# Reshaping a nanobody against DNA polymerase III subunit epsilon

The target is subunit epsilon, the proofreading exonuclease of bacterial DNA polymerase III. The site examined here combines strands, loops and helices, with hydrophobic side chains lying among polar ones.

Target sequence, possibly a single domain: MKRIIFLDVETTGLFVEHGDRIIEIGCVEVINGHLTGRVFHSYFNPEVKITQGAFNVHGIKDDFLLLKPMFYEKINEFIGFINNSTIIAHNAKFDINFINKEIYLTNFKIKKIQNYANILDSLLLFRKLYPRKKNNLNDLCLKFNLIKNKKRIHGALNDAFLLAVLIIKTGFIEKDFCIEI

Starting nanobody: QVQLVESGGGLVQPGGSLRLSCAASGFTISTAIMGWFRQDPGKEREFVAALVGDDYVKAYADSVKGRFTISRDNAKNTLYLQMNNPKPEDTAVYYCARWGHASKNSPYASYSYWGQGTQVTVSS

This is the structural model for those sequences.
Amino acid sequence: MKRIIFLDVETTGLFVEHGDRIIEIGCVEVINGHLTGRVFHSYFNPEVKITQGAFNVHGIKDDFLLLKPMFYEKINEFIGFINNSTIIAHNAKFDINFINKEIYLTNFKIKKIQNYANILDSLLLFRKLYPRKKNNLNDLCLKFNLIKNKKRIHGALNDAFLLAVLIIKTGFIEKDFCIEI
Amino acid sequence: QVQLVESGGGLVQPGGSLRLSCAASGFTISTAIMGWFRQDPGKEREFVAALVGDDYVKAYADSVKGRFTISRDNAKNTLYLQMNNPKPEDTAVYYCARWGHASKNSPYASYSYWGQGTQVTVSS
Repeated sequence: MKRIIFLDVETTGLFVEHGDRIIEIGCVEVINGHLTGRVFHSYFNPEVKITQGAFNVHGIKDDFLLLKPMFYEKINEFIGFINNSTIIAHNAKFDINFINKEIYLTNFKIKKIQNYANILDSLLLFRKLYPRKKNNLNDLCLKFNLIKNKKRIHGALNDAFLLAVLIIKTGFIEKDFCIEI
Repeated sequence: QVQLVESGGGLVQPGGSLRLSCAASGFTISTAIMGWFRQDPGKEREFVAALVGDDYVKAYADSVKGRFTISRDNAKNTLYLQMNNPKPEDTAVYYCARWGHASKNSPYASYSYWGQGTQVTVSS
């Protein structure tokens, strides 16, 4: 039984080293090539301002996040959800660096996410499949007719789901899914 | 308050067709990931189909591929499941769902909001 978690995050900015924080995590569960319907999805109060560049990508406003939980309130639930799985993320180093920073800020005794789950990077996969092509999630989704245009507001749960459907449609991990566009 | 109300269930003969509807209130259906799930008595709930927001992505379980179609009408705020060529194993309670995040009142991972379900029975 192979348990896969497709994961995406949204953040206040691009640079964890500059104090940027996670504002949304979306996870979609797939077991033996089947969507189970189980997800992890949460917004977080980052306690820092969202950069204009990040807002342009995800459309999430600072005041929406004021009453959302802090990461430390959800960390045990999150770790429990991803434990004993393979996480797939597109450009996974970005997401993993942000998650590990949030874990560190919460509790030194909680291990890095790589100790709970295997990490696979779908960007690296698609670079092998389509060398010298644009392999960001939007361009791949356009190539496979999963979206109609590139101008869309990103959400972590929506993008995790799109990544799951993309991987299934290409036949790389599982061949049990049926995807209709 | 979010509400999902399924309708259109009933008895259908193998090879026939049936259309399920899910009227949504309390949110805009085009902003959410919507899906259909089903459950037999004594079994776990099973994924049937999903529709992602305004991007028109559709996903299906292998068991219904080529027979069922998920769609929505944004003006009516309604999700549909068109069931063509149903088989006896498609007999179940069908649930409409919105995939969402955990509420303030739930300590668990994100819950989908669910309707009360509609029974579909495919005669053997």

Both chains are numbered sequentially, without an antibody numbering scheme. All structures and binding effects here are model predictions, not experimental findings. Each design is built on and compared with the incumbent, the best so far. The first incumbent is the starting nanobody, which has no reliably modelled pose.

## 1. V52A/P107A

V52A/P107A is a predicted gain for binding. A defined pose emerges, with A52 in CDR2 against target F161 and A107 in CDR3 grazing target E77. The smaller alanine may let CDR2 approach the aromatic ring, though removing proline could also relax CDR3. This design becomes the incumbent.

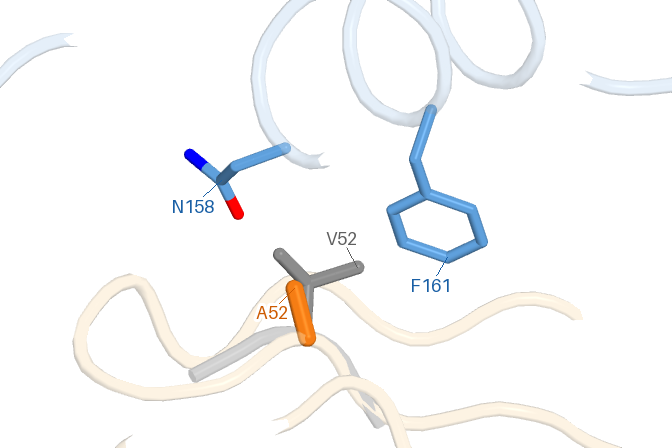
V52A near target N158 and F161, with the old side chain gray, the new one orange and target residues blue. Each close-up shows one of several predicted models, with close polar atoms joined by dashes; the discussion ignores those that don't recur across predictions.

## 2. G100D/Y111F

The short version for G100D/Y111F: much weaker predicted binding. In the incumbent's CDR3, G100 skims target V39, H41 and L157, while Y111 rests on target G37. The variant has no dependable pose. Aspartate may crowd the glycine's space, but the lost tyrosine hydroxyl could also matter. Neither replacement is kept.

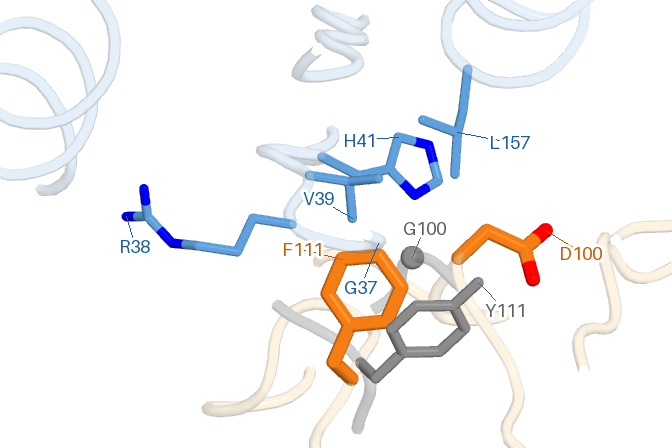
G100D/Y111F laid onto the earlier pose, with target G37, R38, V39, H41 and L157.

## 3. Y56I/A109G

Introduce Y56I/A109G and the model gives an improvement in binding. In CDR2, Y56 had no stable contact, whereas I56 lies against target K148, plausibly along lysine's nonpolar stem. In CDR3, G109 gives up alanine's contact with target F40. Their contributions cannot be separated, and both pass into the new incumbent.

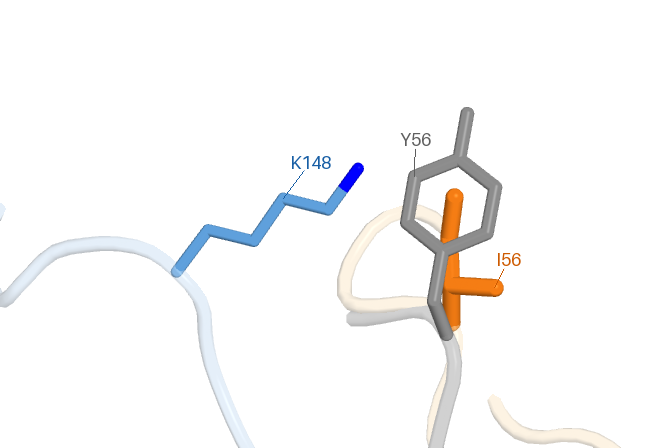
Y56I beside target K148.

## 4. V57F/G100Y

For V57F/G100Y, predicted affinity is sharply down. V57 in CDR2 had nestled among target L146, F161, L162 and V165, and G100 lay close to the target's strand. With both aromatic rings installed, no reliable pose remains, suggesting that one or both are too bulky. The incumbent stands.

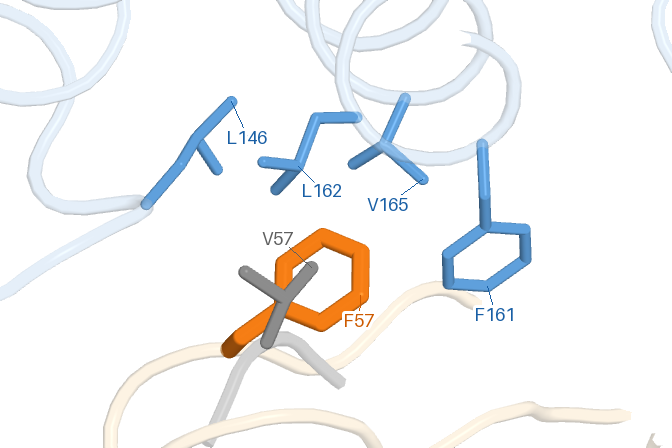
V57F with target L146, F161, L162 and V165.

## 5. V57A/Y111N

V57A/Y111N is a large predicted gain for binding. Of valine's hydrophobic partners, A57 keeps only target L146, but it now forms a backbone-to-backbone hydrogen bond with that residue. N111 only brushes target V39, where tyrosine had also brushed target E77.

Elsewhere, binder I33 meets target N158, and the backbone of binder G53 hydrogen-bonds to the same asparagine. A smaller residue 57 may let CDR2 settle closer, although N111 could share the credit. This is the new incumbent.

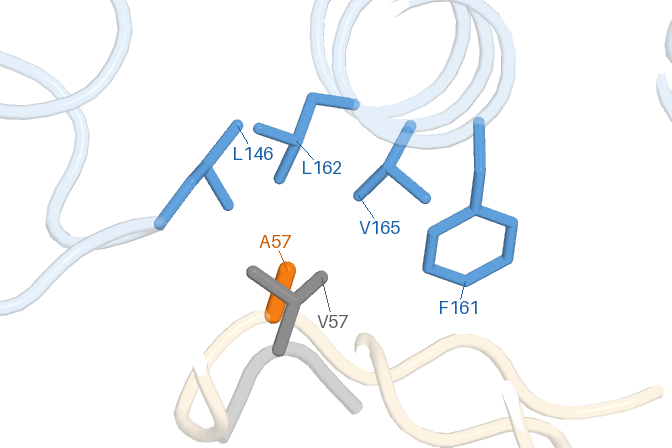
V57A with target L146, F161, L162 and V165.

## 6. A52I/S112A

The short version for A52I/S112A: weaker predicted binding. I52 reaches beyond target F161 to N158 and L162, while A112 in CDR3 loses serine's faint contacts with target G37 and V39. Binder D54 gains a hydrogen bond to target K148, but the backbone bonds from binder G53 and A57 disappear. Isoleucine may prop CDR2 out of place, so the extra packing comes at a price. The pair is dropped.

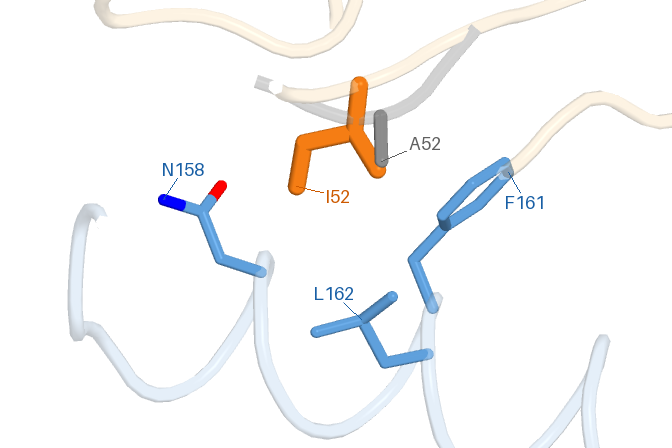
A52I with target N158, F161 and L162.

## 7. G53S/K104Y

Introduce G53S/K104Y and predicted binding improves. S53 in CDR2 keeps the backbone hydrogen bond to target N158 and adds another through its hydroxyl. In CDR3, K104 only grazed target K68, a like charge, whereas Y104 lies against target E77.

The pose shifts: binder A59 meets target F161, binder S110 hydrogen-bonds to the backbone of target V39, and binder I56 leaves target N145. Either replacement may drive the gain, and both enter the incumbent.

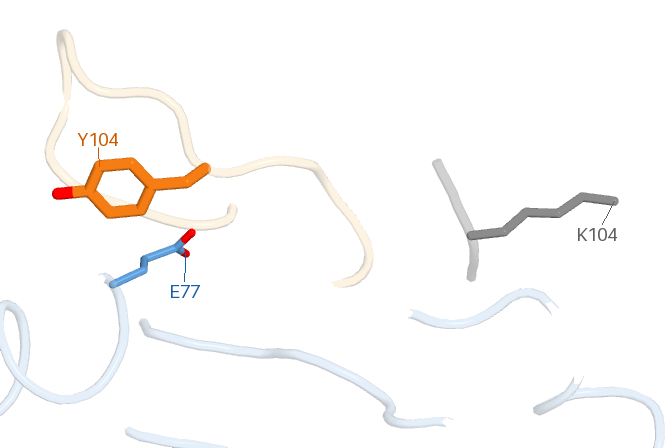
K104Y beside target E77, with the old binder laid onto the new pose.

## 8. I33L/H101E

For I33L/H101E, predicted affinity is essentially flat. L33 in CDR1 keeps target L157 and F161 but loses N158. E101 in CDR3 retains the backbone bond to target H41 and the contact with Y43, trading packing on H41 for a salt bridge with target K68.

Binder D55 also pairs with target K148, while binder W99 gains a hydrogen bond to target G37 but leaves V28 and F161. New polar contacts apparently offset lost packing, and the incumbent stays.

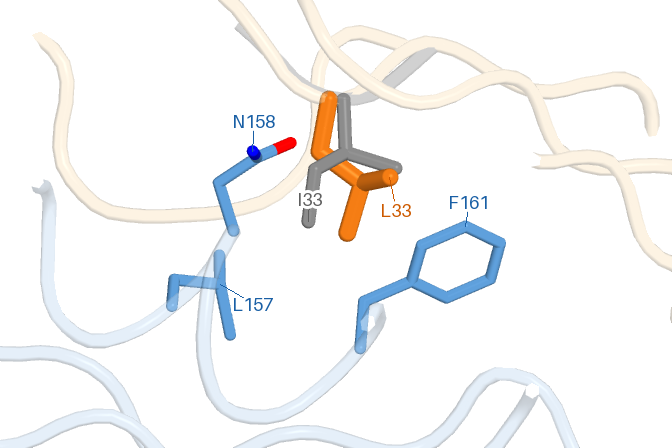
I33L with target L157, N158 and F161.

## 9. W99F/Y108F

W99F/Y108F is a predicted loss for binding. In CDR3, W99 spans target V28, G37, V39 and F161. The smaller F99 keeps G37 and V39 and picks up L35, but loses the other two. F108 drops a slight contact with target R38.

The pose shifts, giving binder G100 backbone bonds to target G37 and V39. However, binder I33 leaves target N158, binder A59 leaves target F161, and binder H101 loses its bond to target H41. The incumbent is retained.

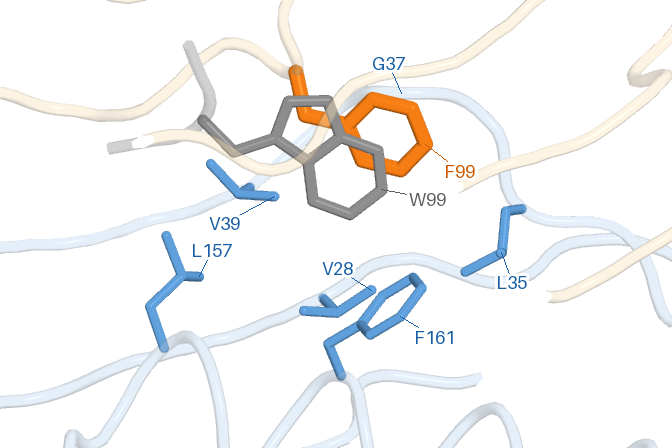
W99F with target V28, L35, G37, V39, L157 and F161.

## 10. W99F/S110I

The short version for W99F/S110I: binding is again predicted to weaken. I110 in CDR3 loses serine's contact with target R38 and its hydrogen bond to target V39. F99 and the surrounding contacts rearrange as in design 9, which implicates the shared replacement. Tryptophan's larger ring system probably holds the pose by bridging strand and helix. Neither change is kept.

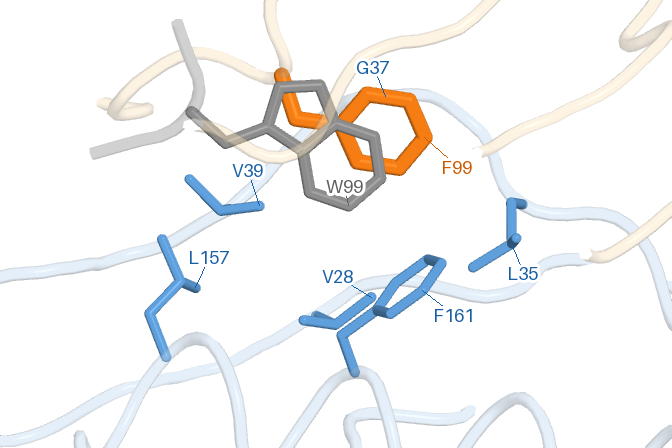
W99F amid target V28, L35, G37, V39, L157 and F161.

## 11. W99Y/Y104S

Introduce W99Y/Y104S and the model gives a decline in binding. Y99 holds only target G37 and V39, S104 no longer reaches target E77, and binder A59 leaves target F161. Tyrosine seems no better able than phenylalanine to match tryptophan's span, though shortening residue 104 may contribute. The incumbent stays.

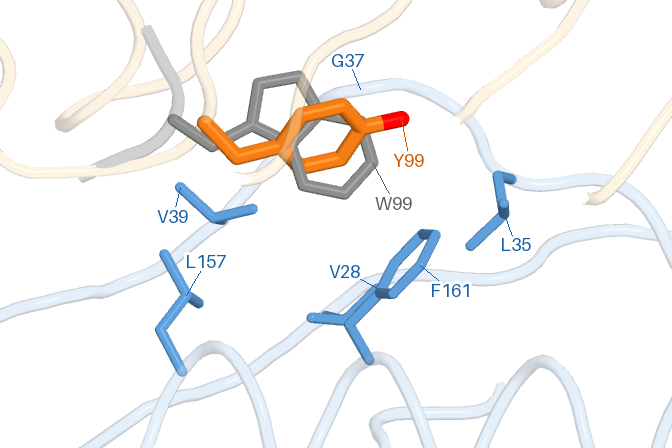
W99Y with target V28, L35, G37, V39, L157 and F161.

## 12. G100I/Y104I

For G100I/Y104I, predicted affinity falls steeply. I100 merely grazes target V39 and H41, and I104 loses target E77. Binder D62 gains a hydrogen bond to target H34, but binder H101 and S110 lose theirs to the target's strand. A branched side chain at 100 may distort CDR3 without adding useful packing. The pair is discarded.

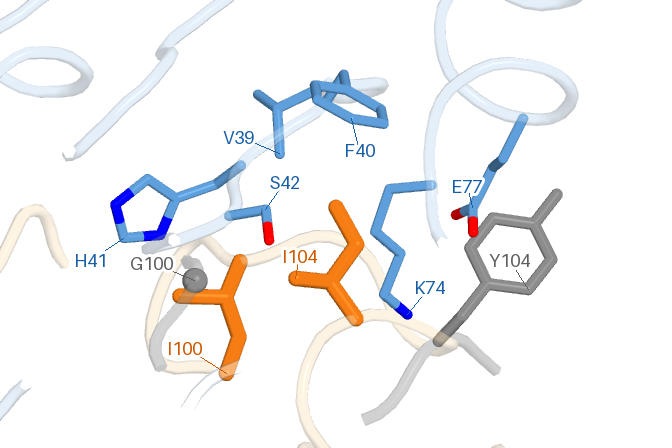
G100I/Y104I near target V39, H41 and E77, with the old binder laid onto the new pose.

## 13. G100H/S110L

G100H/S110L is a large predicted loss for binding. H100 only skims target V39 and H41. L110, lacking a hydroxyl, forfeits the bond to target V39 and the contact with R38, just brushing G37. These changes do not fully explain so large a drop, though the loop may need glycine's flexibility. The incumbent holds.

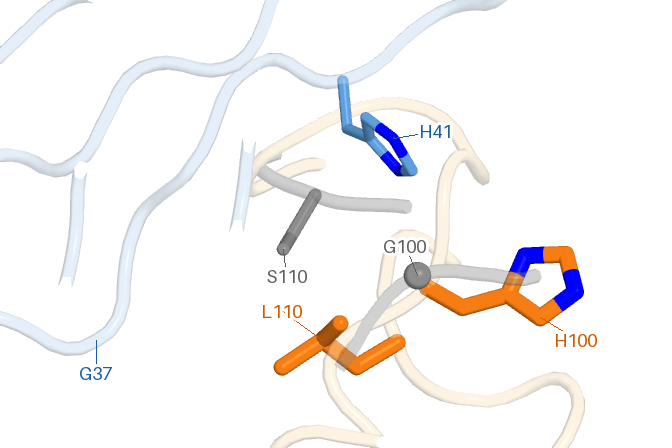
G100H/S110L near target G37 and H41, with the old binder laid onto the new pose.

## 14. S110I/N111Y

The short version for S110I/N111Y: poorer predicted binding. In the incumbent's present pose, N111 bonds backbone to backbone with target V39, lies against F40 and H41, and hydrogen-bonds to E77 and the H41 backbone. Y111 keeps only the F40 and E77 interactions. I110 still touches target R38 but loses the V39 bond.

Small polar residues appear better suited to this exposed backbone, and a new bond from binder D62 to target H34 does not compensate. Neither replacement is adopted.

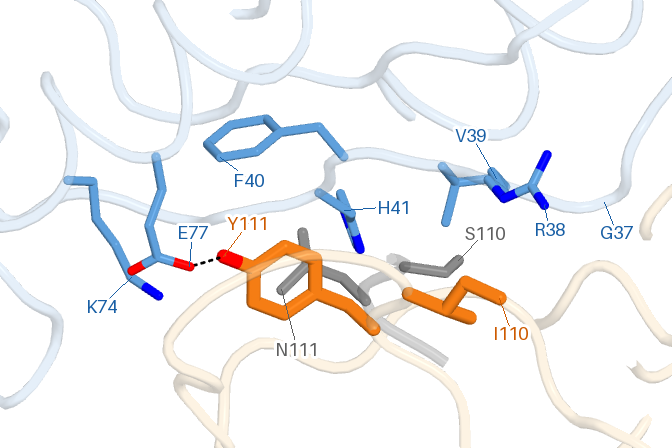
S110I/N111Y with target R38, V39, F40, H41 and E77.

## 15. I56L/G100N

Introduce I56L/G100N and modelled binding declines. L56 adds target N145 to isoleucine's contacts with L146, I147 and K148, and the backbone of N100 hydrogen-bonds to target H41. Yet binder Y104 leaves target E77, and binder S110 loses its bond to target V39. Both losses lie in CDR3, which points tentatively to residue 100. The incumbent remains.

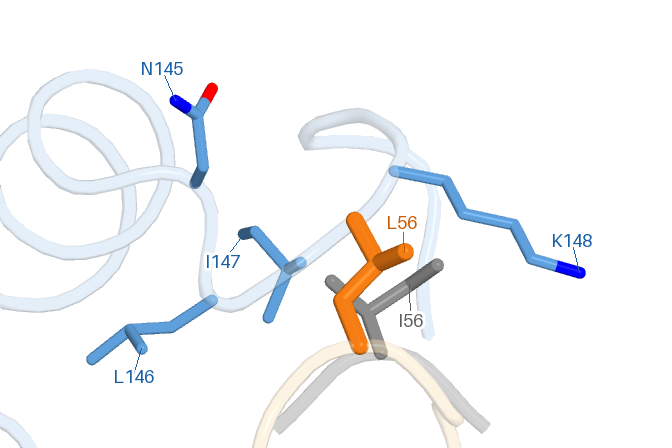
I56L with target N145, L146, I147 and K148.

## 16. A57L/S112T

For A57L/S112T, predicted affinity is far down. L57 fills the hydrophobic patch valine once occupied, target L146, F161, L162 and V165, but loses the backbone bond to L146. T112 gains a hydrogen bond to the backbone of target G37.

The pose shifts, breaking the backbone bond from binder S53 to target N158 and separating binder A59 from target F161 and binder Y104 from target E77. Bulk at 57 again seems to obstruct close seating. The pair is dropped.

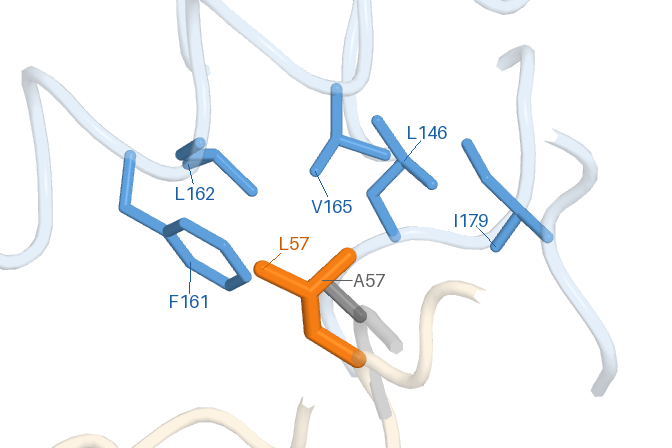
A57L with target L146, F161, L162, V165 and I179.

## What the target wants

Design 7 is the overall best, carrying V52A/G53S/Y56I/V57A/K104Y/P107A/A109G/Y111N. It has a confidently modelled interface and far better predicted binding than the start.

Final sequence: QVQLVESGGGLVQPGGSLRLSCAASGFTISTAIMGWFRQDPGKEREFVAALASDDIAKAYADSVKGRFTISRDNAKNTLYLQMNNPKPEDTAVYYCARWGHASYNSAYGSNSYWGQGTQVTVSS

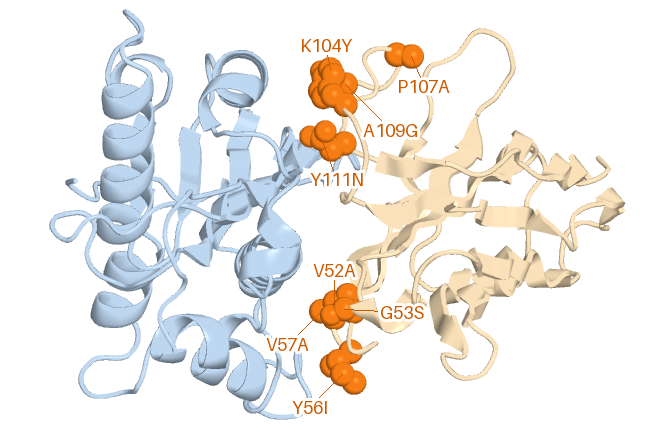
The final complex, with the target pale blue, the binder pale orange and side chains that differ from the start as orange spheres.

Because replacements came in pairs, preferences at single positions are inferences. In CDR2, the predictions favor small residues: alanine at 52 and 59 against target F161, alanine at 57 for backbone pairing with target L146, and serine at 53 for hydrogen bonding to target N158. Aliphatic I56 covers target L146 to K148. Binder I33 adds packing around target F161, while framework F37 and F47 cover the target's L35 to G37 loop.

In CDR3, they favor tryptophan at 99 to span target V28, V39 and F161, glycine at 100, and tyrosine at 104 against target E77. Binder H101, S110 and N111 hydrogen-bond along target V39 to H41, with small polar side chains preferred at 110 and 111.

The predictions argue against bulk at binder 52 or 57, a smaller ring at 99, hydrophobic replacements at 110, and every side chain tried at 100. Extra contacts are a poor trade when they cost the hydrogen bonds that seat these loops.